# Contacts between a four-helix minibinder and the Fic protein of *Sulfuricurvum*

The surface covered by this binder is a largely greasy one. Along one side run I36, L39, F40, M43 and F47 of the target; along the other lie Y19, L23 and L26, with K15 adding a positive charge and R35 another at the far edge. The target is the cell filamentation protein Fic from *Sulfuricurvum* sp., possibly only one domain of it. The binder is a 93-residue minibinder that meets this surface mainly through its helices 1, 2 and 4. Structures and outcomes alike are computed by a prediction model; none has been tested by experiment.

Target sequence: MKYYSDKPKELFAQKISYYMCELIALHPFLELNGRITRLFFDMIATFNGYEYIDYQNTLKTNDDENEFIKASIDCMTGKENKMFKIILDGLKETK

Starting binder sequence: DDDDDEEEEGFFILLLILQYAINFFRFVFGDDEVDKRVKEILERYDDDFEDLKVDLKKAGFFLKYIPPKELEKYLNLATDAIKNIFKDKKKKK

In silico complex, binder last:
Amino acid sequence: MKYYSDKPKELFAQKISYYMCELIALHPFLELNGRITRLFFDMIATFNGYEYIDYQNTLKTNDDENEFIKASIDCMTGKENKMFKIILDGLKETK
Amino acid sequence: DDDDDEEEEGFFILLLILQYAINFFRFVFGDDEVDKRVKEILERYDDDFEDLKVDLKKAGFFLKYIPPKELEKYLNLATDAIKNIFKDKKKKK
Repeated sequence: MKYYSDKPKELFAQKISYYMCELIALHPFLELNGRITRLFFDMIATFNGYEYIDYQNTLKTNDDENEFIKASIDCMTGKENKMFKIILDGLKETK
Repeated sequence: DDDDDEEEEGFFILLLILQYAINFFRFVFGDDEVDKRVKEILERYDDDFEDLKVDLKKAGFFLKYIPPKELEKYLNLATDAIKNIFKDKKKKK
């Protein structure tokens, strides 16, 4: 169960989400620093044959907490699943 | 006074991590290609590349106020991220 997929896109998304979660957990002022963190991983993605990570509606502030914030809070408690889904859903190959 | 320093410290540490990544990618892929890519990413955030360069220079001057052990943790994490993500790309194909 807890093994990562052999598919390159899923493996790439898992690695991005893991390190994004670890970075967020090191400094809990997420809303001020989320932009810089996402920029860092956009660089990694675009140099690895992917487009910019499309966070879709997960960054929208509406009547509910946005999904990226929920995923980031989970990262602080070691729960990566929400961030992984956001990243995986947002990855598209450029070529 | 002291509590505010943690928010600024985090921002500048993230900027230093970004600078580290930019420098690594420039070494590997060339200055022009990396600068073009960074500009494209910044347009996504409605940001300007010249403004980022100013912020990066400010972060460089802020280094003396960052505890070295905190900076080391972030740089090690950023290094691990780059190395492990690119590890599969370094294998021959």

The starting design is the first template. Each candidate is compared with the template of the moment, and its replacements are kept only if it is predicted to do better.

## F to E at position 29, V to A at position 38

Introduced into the binder, F to E at position 29 with V to A at position 38 gives a predicted affinity that is badly compromised. In the template, F29 on helix 1 rests against the target's F47, and V38 on helix 2 covers M43. The model finds no reliable placement for the candidate. Glutamate probably suits F47 poorly, since it offers a charge where an aromatic ring had been. The template stands.

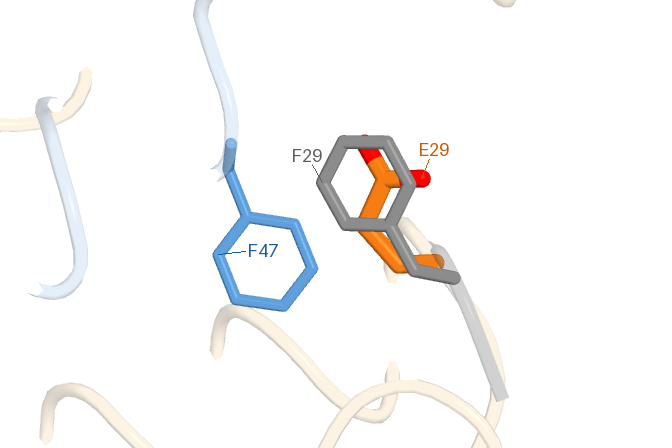
Close-up of F to E at position 29, with the old side chain gray, the new one orange and the target's F47 blue. These views use one predicted model apiece and draw its polar contacts as dashes; the description keeps to bonds found in a majority of the models.

## G to P at position 10, R to Y at position 37, N to F at position 84

With G to P at position 10, R to Y at position 37 and N to F at position 84 installed, the binder is predicted to prove far inferior. R37, on helix 2, hydrogen-bonds to T46 and lies along F47. N84, on helix 4, sits by Y19 and K15, bonding to K15 through its own backbone. G10, on helix 1, only grazes the target. No dependable pose survives. Proline tends to disturb a helix, which may matter more here than any lost contact. The template is unchanged.

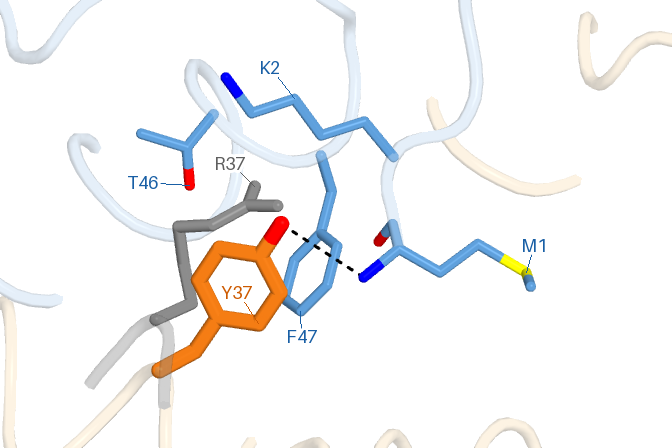
Close-up of R to Y at position 37, with target residues M1, K2, T46 and F47.

## E to R at position 6, F to R at position 25, Y to L at position 45

Summed up in a word, the predicted effect of E to R at position 6, F to R at position 25 and Y to L at position 45 is worse, and by a wide margin. F25 on helix 1 fills a greasy patch made by the target's M43, I44 and F47. E6 touches F29 near the start of that helix, while Y45 on helix 2 hydrogen-bonds to D42. The model cannot place this candidate with confidence. A likely contributor is R25, which brings charge into the greasy patch. The template is retained.

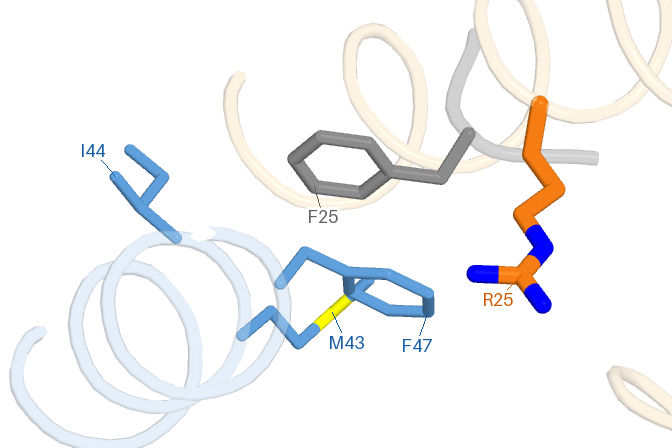
Close-up of F to R at position 25, the variant laid onto the earlier design's pose, with target residues M43, I44 and F47.

## E to G at position 6, D to L at position 47, I to P at position 82

In silico, E to G at position 6, D to L at position 47 and I to P at position 82 should lower affinity for the target severely. D47, in the loop after helix 2, forms a salt bridge with the target's R35, which leucine cannot do. I82 lies within helix 4 and has only marginal contact with F40 and I44. The binding pose becomes unreliable. Proline inside helix 4 is a plausible cause, though the three replacements are not separated. The template does not change.

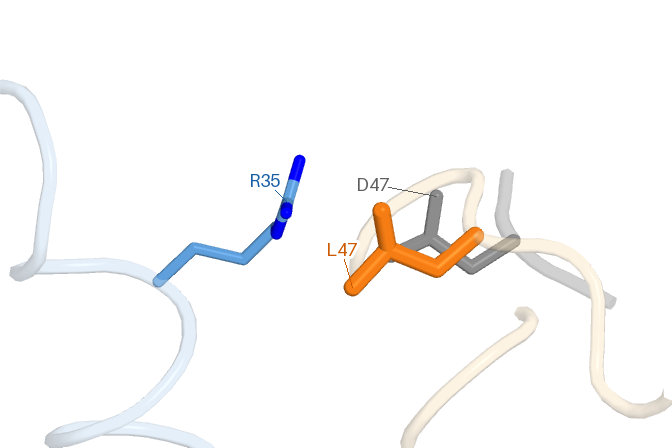
Close-up of D to L at position 47, the variant laid onto the earlier design's pose, with target residue R35.

## Y to W at position 74, L to A at position 77, D to F at position 80

Predicted engagement of the target by the variant with Y to W at position 74, L to A at position 77 and D to F at position 80 wanes sharply. All three positions are on helix 4. Y74 lies over L23, L26 and H27 and hydrogen-bonds to the backbone of L26; L77 fills the space between Y19, E22, L23 and L26; D80 rests on Y19. The candidate has no trustworthy pose. Alanine at 77 probably leaves much of the leucine's space empty. The template carries on as before.

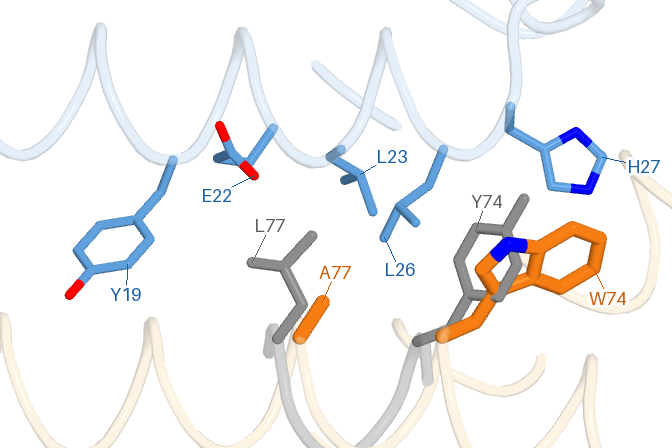
Close-up of Y to W at position 74 and L to A at position 77, with target residues Y19, E22, L23, L26 and H27.

## L to D at position 15, R to K at position 44

Against the target, L to D at position 15 with R to K at position 44 makes for a much worse binder, by prediction. L15 on helix 1 presses on the target's I36, and R44 on helix 2 lies against Y52. Neither contact can be traced in the candidate, whose pose is uncertain. Lysine keeps the positive charge at 44, whereas aspartate puts a negative charge against greasy I36, so the change at 15 looks the more suspect. The template remains.

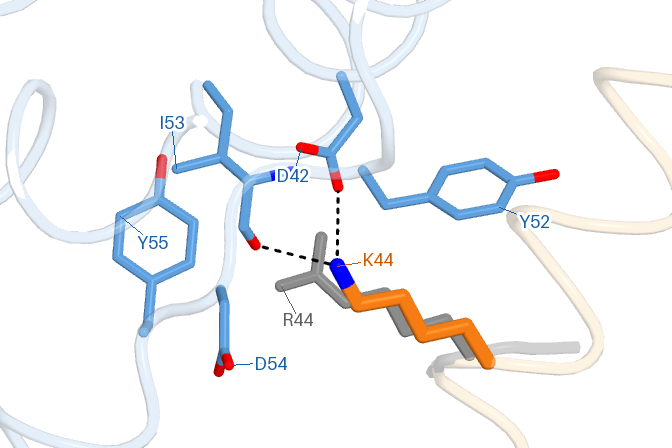
Close-up of R to K at position 44, with target residues D42, Y52, I53, D54 and Y55.

## G to S at position 10, L to K at position 14

Introduced into the binder, G to S at position 10 with L to K at position 14 gives a predicted affinity that is compromised. L14, on helix 1, nestles among L23, N33 and I36 of the target, while G10, one turn earlier, is peripheral. The model gives no firm placement. Lysine's charge is probably a poor match for L23 and I36, though the serine's share is unknown. The template keeps its leucine and glycine.

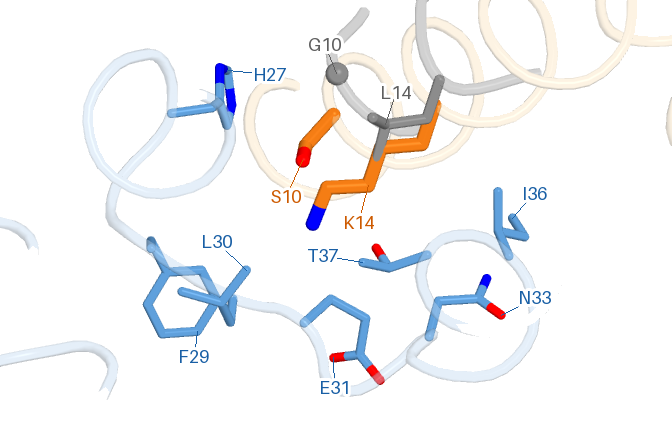
Close-up of L to K at position 14 and G to S at position 10, with target residues H27, F29, L30, E31, N33, I36 and T37.

## Y to W at position 74, N to F at position 84, D to W at position 88

With Y to W at position 74, N to F at position 84 and D to W at position 88 installed, the binder is expected to prove inferior. This time the pose is readable. W74 still covers L23, L26 and H27 but loses the hydrogen bond to the backbone of L26. F84 covers K15 and Y19 without the hydrogen bonds that N84 made. W88 trades a salt bridge with K15 for contact with P8 and L11. Greasy surface seems a poor exchange for polar partners around K15. The template holds.

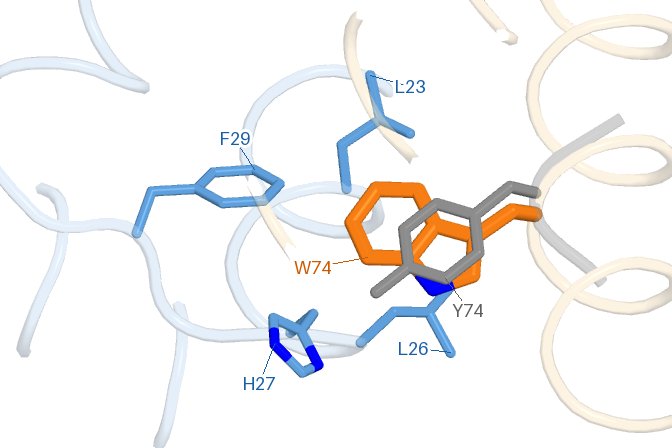
Close-up of Y to W at position 74, with target residues L23, L26, H27 and F29.

## L to M at position 18, I to E at position 85

Summed up in a word, the predicted effect of L to M at position 18 with I to E at position 85 is worse, again heavily so. L18 on helix 1 lies on the target's L39, and methionine is a mild change there. I85 on helix 4 sits among F12, K15 and I44. The candidate's pose is not dependable. Glutamate could in principle attract K15, but its charge probably fits badly beside F12 and I44. The template is kept.

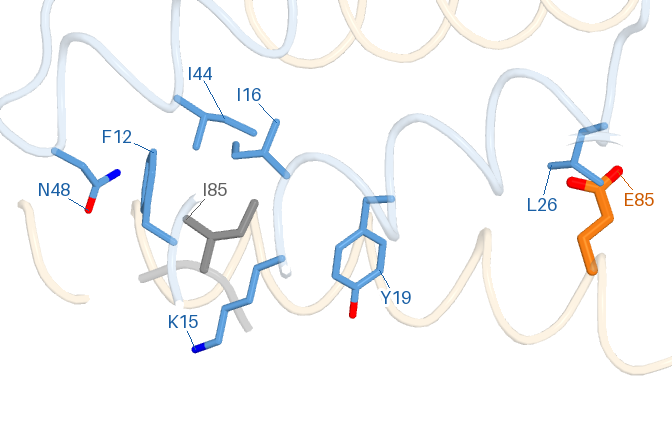
Close-up of I to E at position 85, the variant laid onto the earlier design's pose, with target residues F12, K15, I16, Y19, L26, I44 and N48.

## I to V at position 22, I to D at position 85

In silico, I to V at position 22 with I to D at position 85 should greatly lower affinity for the target. I22, on helix 1, touches M43, and valine merely trims it. At position 85 a shorter acid now replaces the isoleucine facing F12, K15 and I44. No secure pose emerges. The same inference applies as for glutamate: a charge is ill suited to this mostly greasy pocket. The template is not altered.

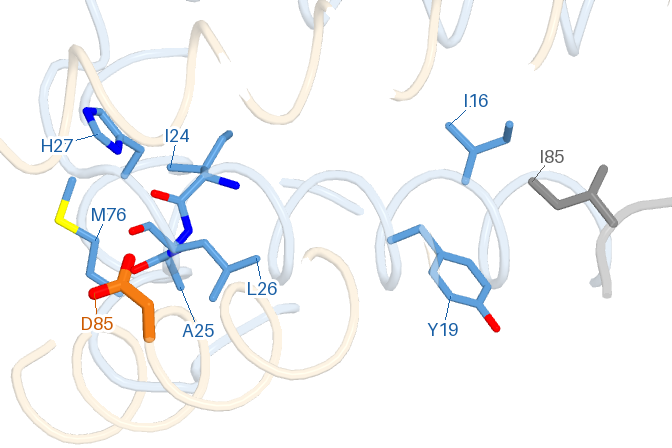
Close-up of I to D at position 85, the variant laid onto the earlier design's pose, with target residues I16, Y19, I24, A25, L26, H27 and M76.

## E to N at position 6, E to D at position 40, D to Y at position 47

Predicted engagement of the target by the variant with E to N at position 6, E to D at position 40 and D to Y at position 47 persists essentially unchanged. Yet contacts do go: E6 leaves F29, E40 on helix 2 gives up its hydrogen bond to Y52, and D47 gives up its salt bridge with R35. D88's salt bridge with K15 also disappears. The contacts do not explain why this costs so little; perhaps these polar links at the rim contribute modestly. With no gain, the template stays.

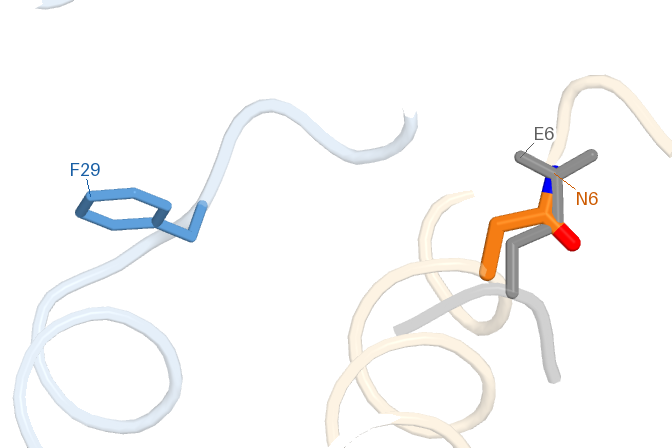
Close-up of E to N at position 6, with target residue F29.

## E to Q at position 7, L to V at position 15, E to D at position 33

Against the target, E to Q at position 7, L to V at position 15 and E to D at position 33 make for a worse binder, by prediction. Q7 shifts from L32 to F29, V15 still meets I36, and D33, at the start of helix 2, stays on the fringe of F47 as E33 did. Valine is smaller than leucine and may cover I36 less fully, but the contacts barely account for the loss. The template survives intact.

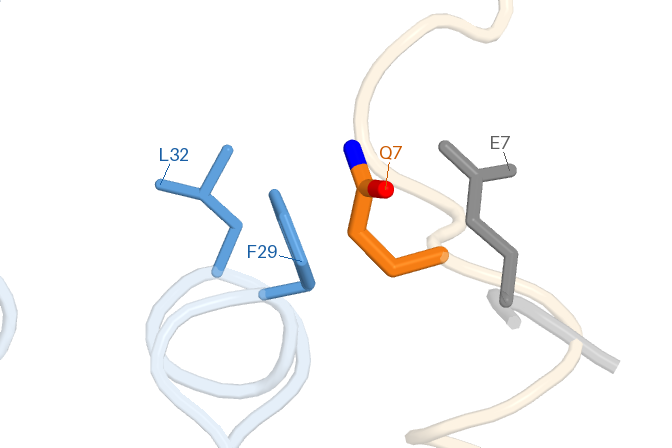
Close-up of E to Q at position 7, with target residues F29 and L32.

## D to G at position 46, N to D at position 84

Introduced into the binder, D to G at position 46 with N to D at position 84 gives a predicted affinity that is improved. Position 46, in a loop, has no steady contact with the target before or after. D84 keeps the bond from its backbone to K15 and the hydrogen bond to Y19, and adds a salt bridge with K15. Opposite charges offer a natural reason for the gain, although glycine's part is not isolated. F86 also reaches F47, while D80 leaves Y19. Both replacements are carried forward in a new template.

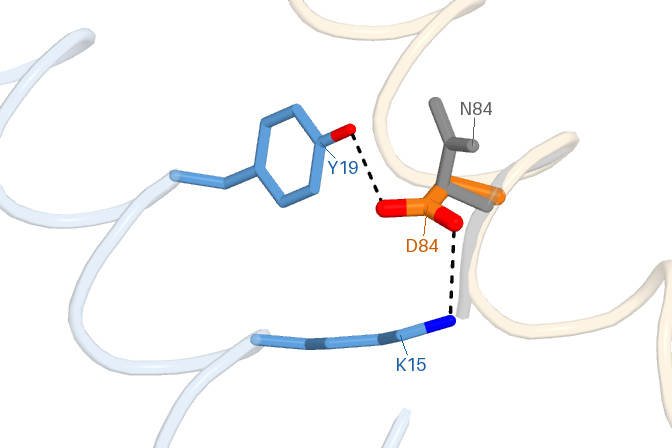
Close-up of N to D at position 84, with target residues K15 and Y19.

## L to Y at position 18, F to W at position 86

With L to Y at position 18 and F to W at position 86 installed, the binder is predicted to prove far inferior. Y18 touches L39 and F40 as leucine did, and M43 as well. On helix 4, W86 stays on F47 but loses N48, and the salt bridge between D88 and K15 is gone. Both new side chains are larger, so crowding is possible, but the contacts alone do not explain so large a drop. The template, with G46 and D84, is kept.

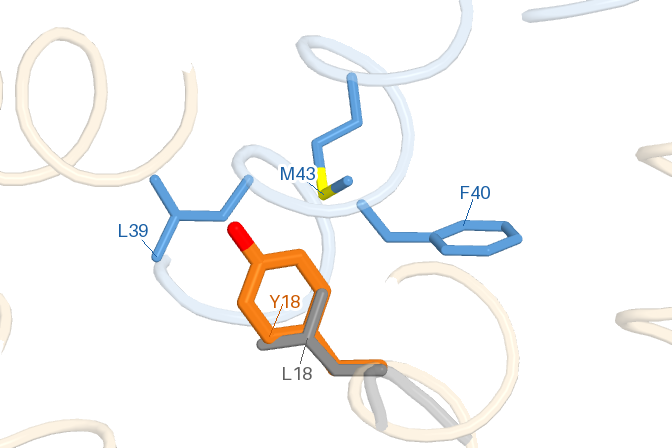
Close-up of L to Y at position 18, with target residues L39, F40 and M43.

## L to F at position 14, F to K at position 25

Summed up in a word, the predicted effect of L to F at position 14 with F to K at position 25 is worse, and strongly. The binder shifts on the target. F14 abandons L23, N33 and I36 for L39, and K25 keeps F47 but not M43 or I44. Around them, F11 loses I36 and L18 loses L39 and F40. A new salt bridge between D55 and R35 does not compensate. Lysine's charge probably suits the greasy patch at 25 poorly. The template is unaffected.

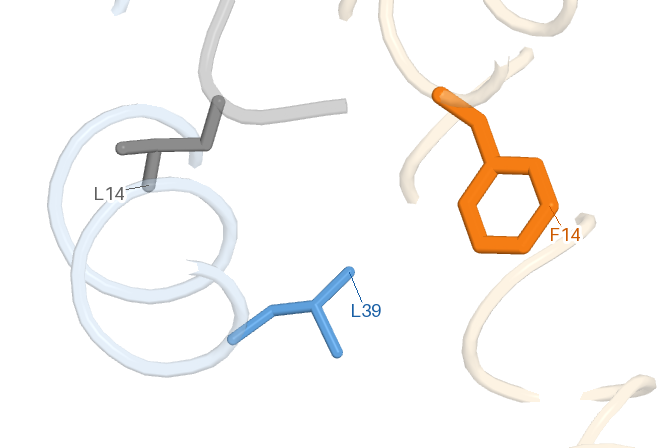
Close-up of L to F at position 14, the old binder laid onto the new pose, with target residue L39.

## R to K at position 37, Y to R at position 45, I to L at position 82

In silico, R to K at position 37, Y to R at position 45 and I to L at position 82 should not noticeably alter affinity for the target. K37 still lies on T46 and F47 but drops the hydrogen bond to the backbone of T46. R45 exchanges contact with L39 for a salt bridge with D42, while sitting near the like charge of R38. L82 moves from F40 to I44. Gains and losses may simply balance. The template is not replaced.

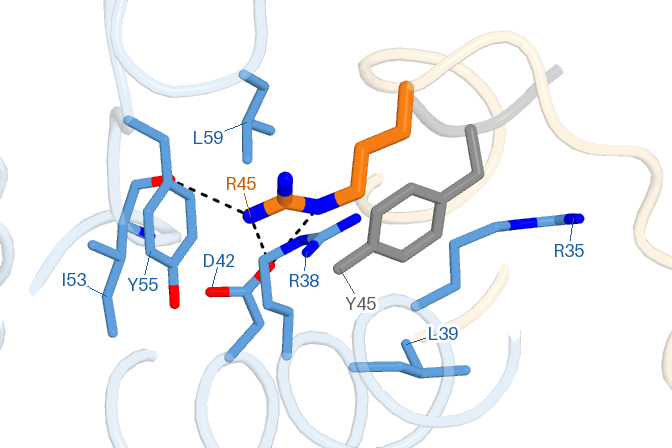
Close-up of Y to R at position 45, with target residues R35, R38, L39, D42, I53, Y55 and L59.

## L to E at position 18, A to N at position 81

Predicted engagement of the target by the variant with L to E at position 18 and A to N at position 81 wanes drastically. L18 covers L39 and F40, and A81, on helix 4, lies close against Y19. The model has no confidence in where the candidate sits. Glutamate sets a charge against two greasy residues, a probable source of trouble; asparagine is also bulkier and more polar than alanine. The template persists.

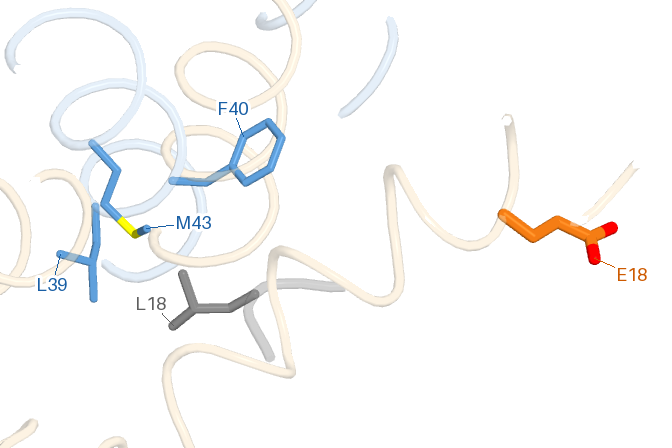
Close-up of L to E at position 18, the variant laid onto the earlier design's pose, with target residues L39, F40 and M43.

## L to F at position 77, I to R at position 85

Against the target, L to F at position 77 with I to R at position 85 makes for a much worse binder, by prediction. The pose moves. F77 leaves E22, L23 and L26 for a new setting that includes I16, F40 and I44, and R85 gives up F12, K15 and I44 to hydrogen-bond with the backbone of F47. Y74 loses L26 and its bond to H27, and V38 loses M43. The larger ring and the added charge probably no longer fit the original arrangement. The template stays in place.

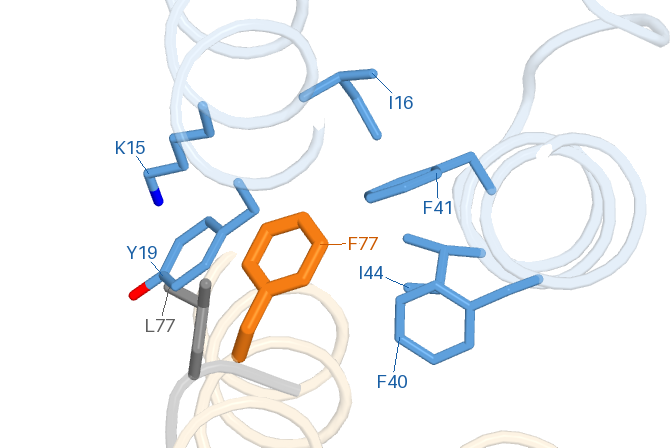
Close-up of L to F at position 77, the old binder laid onto the new pose, with target residues K15, I16, Y19, F40, F41 and I44.

## L to V at position 18, F to L at position 25, Y to R at position 45

Introduced into the binder, L to V at position 18, F to L at position 25 and Y to R at position 45 give a predicted affinity that is improved. V18 holds L39 and F40 and adds M43. L25 keeps M43 and F47 but releases I44. R45 gives up L39 and D42 for a hydrogen bond to the backbone of R35, despite the like charge nearby. L42 and L52 now cover L39. Smaller greasy side chains may let the helices settle more closely, but no single replacement can claim the gain. All three are carried forward.

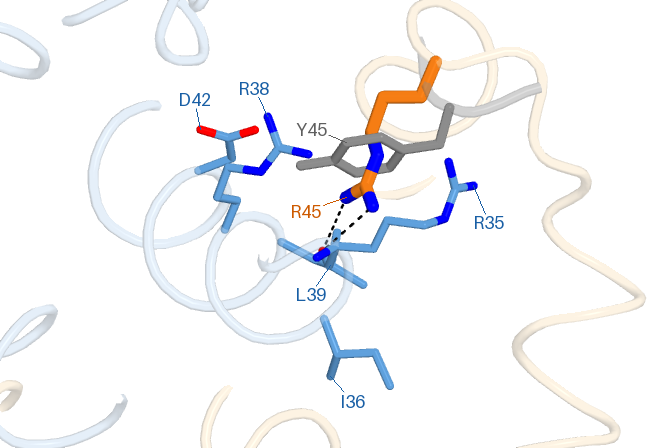
Close-up of Y to R at position 45, with target residues R35, I36, R38, L39 and D42.

## The final design

The last candidate is the overall best, predicted to bind far better than the starting design, with a confidently modelled interface. It differs from the start by V18, L25, R45, G46 and D84.

Final binder sequence: DDDDDEEEEGFFILLLIVQYAINFLRFVFGDDEVDKRVKEILERRGDDFEDLKVDLKKAGFFLKYIPPKELEKYLNLATDAIKDIFKDKKKKK

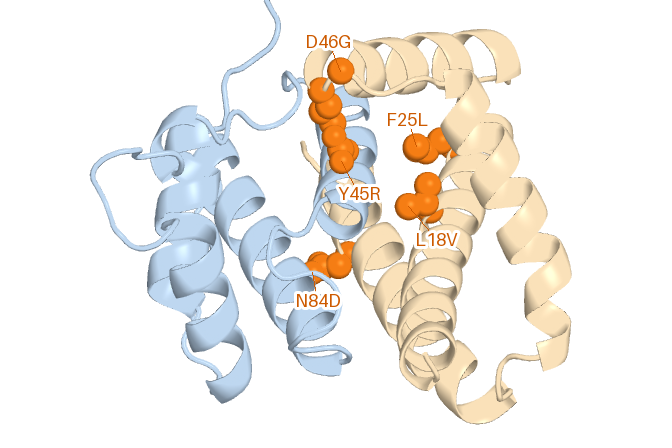
The whole final complex, with the target pale blue, the binder pale orange and the side chains that differ from the start shown as orange spheres.

## What this target wants from a binder

The predictions favor a greasy helix 1 laid along I36, L39, F40, M43 and F47 of the target. Positions 11, 14, 15, 17, 18, 22, 25 and 29 carry that contact. Charged replacements at 14, 15, 18, 25 and 29 all appear in losing candidates. Size matters too, though less certainly: valine at 18 and leucine at 25 belong to the best design, whereas tyrosine at 18 and phenylalanine at 14 came with large predicted losses.

On helix 2, the predictions favor greasy residues at 34, 38 and 41 and a long basic one at 37, where lysine was tolerated in a neutral combination. Arginine at 45 is acceptable and may help, having appeared in one neutral and one improved candidate.

Helix 4 needs a more varied set. Tyrosine at 74 suits L23, L26 and H27, and both candidates with tryptophan there fared worse. Leucine at 77 seems well sized, since alanine and phenylalanine each accompanied heavy losses. Isoleucine at 85 is best left greasy: acidic and basic replacements alike came with large drops. Beside it, K15 rewards an acid at 84, the clearest polar lesson here, though glycine at 46 arrived with it.

The salt bridge from D47 to R35 looks less essential, as one candidate without it held level. Prolines within helices 1 and 4 are best avoided. Most of these lessons come from replacements made together, so they are expectations to be tested one position at a time.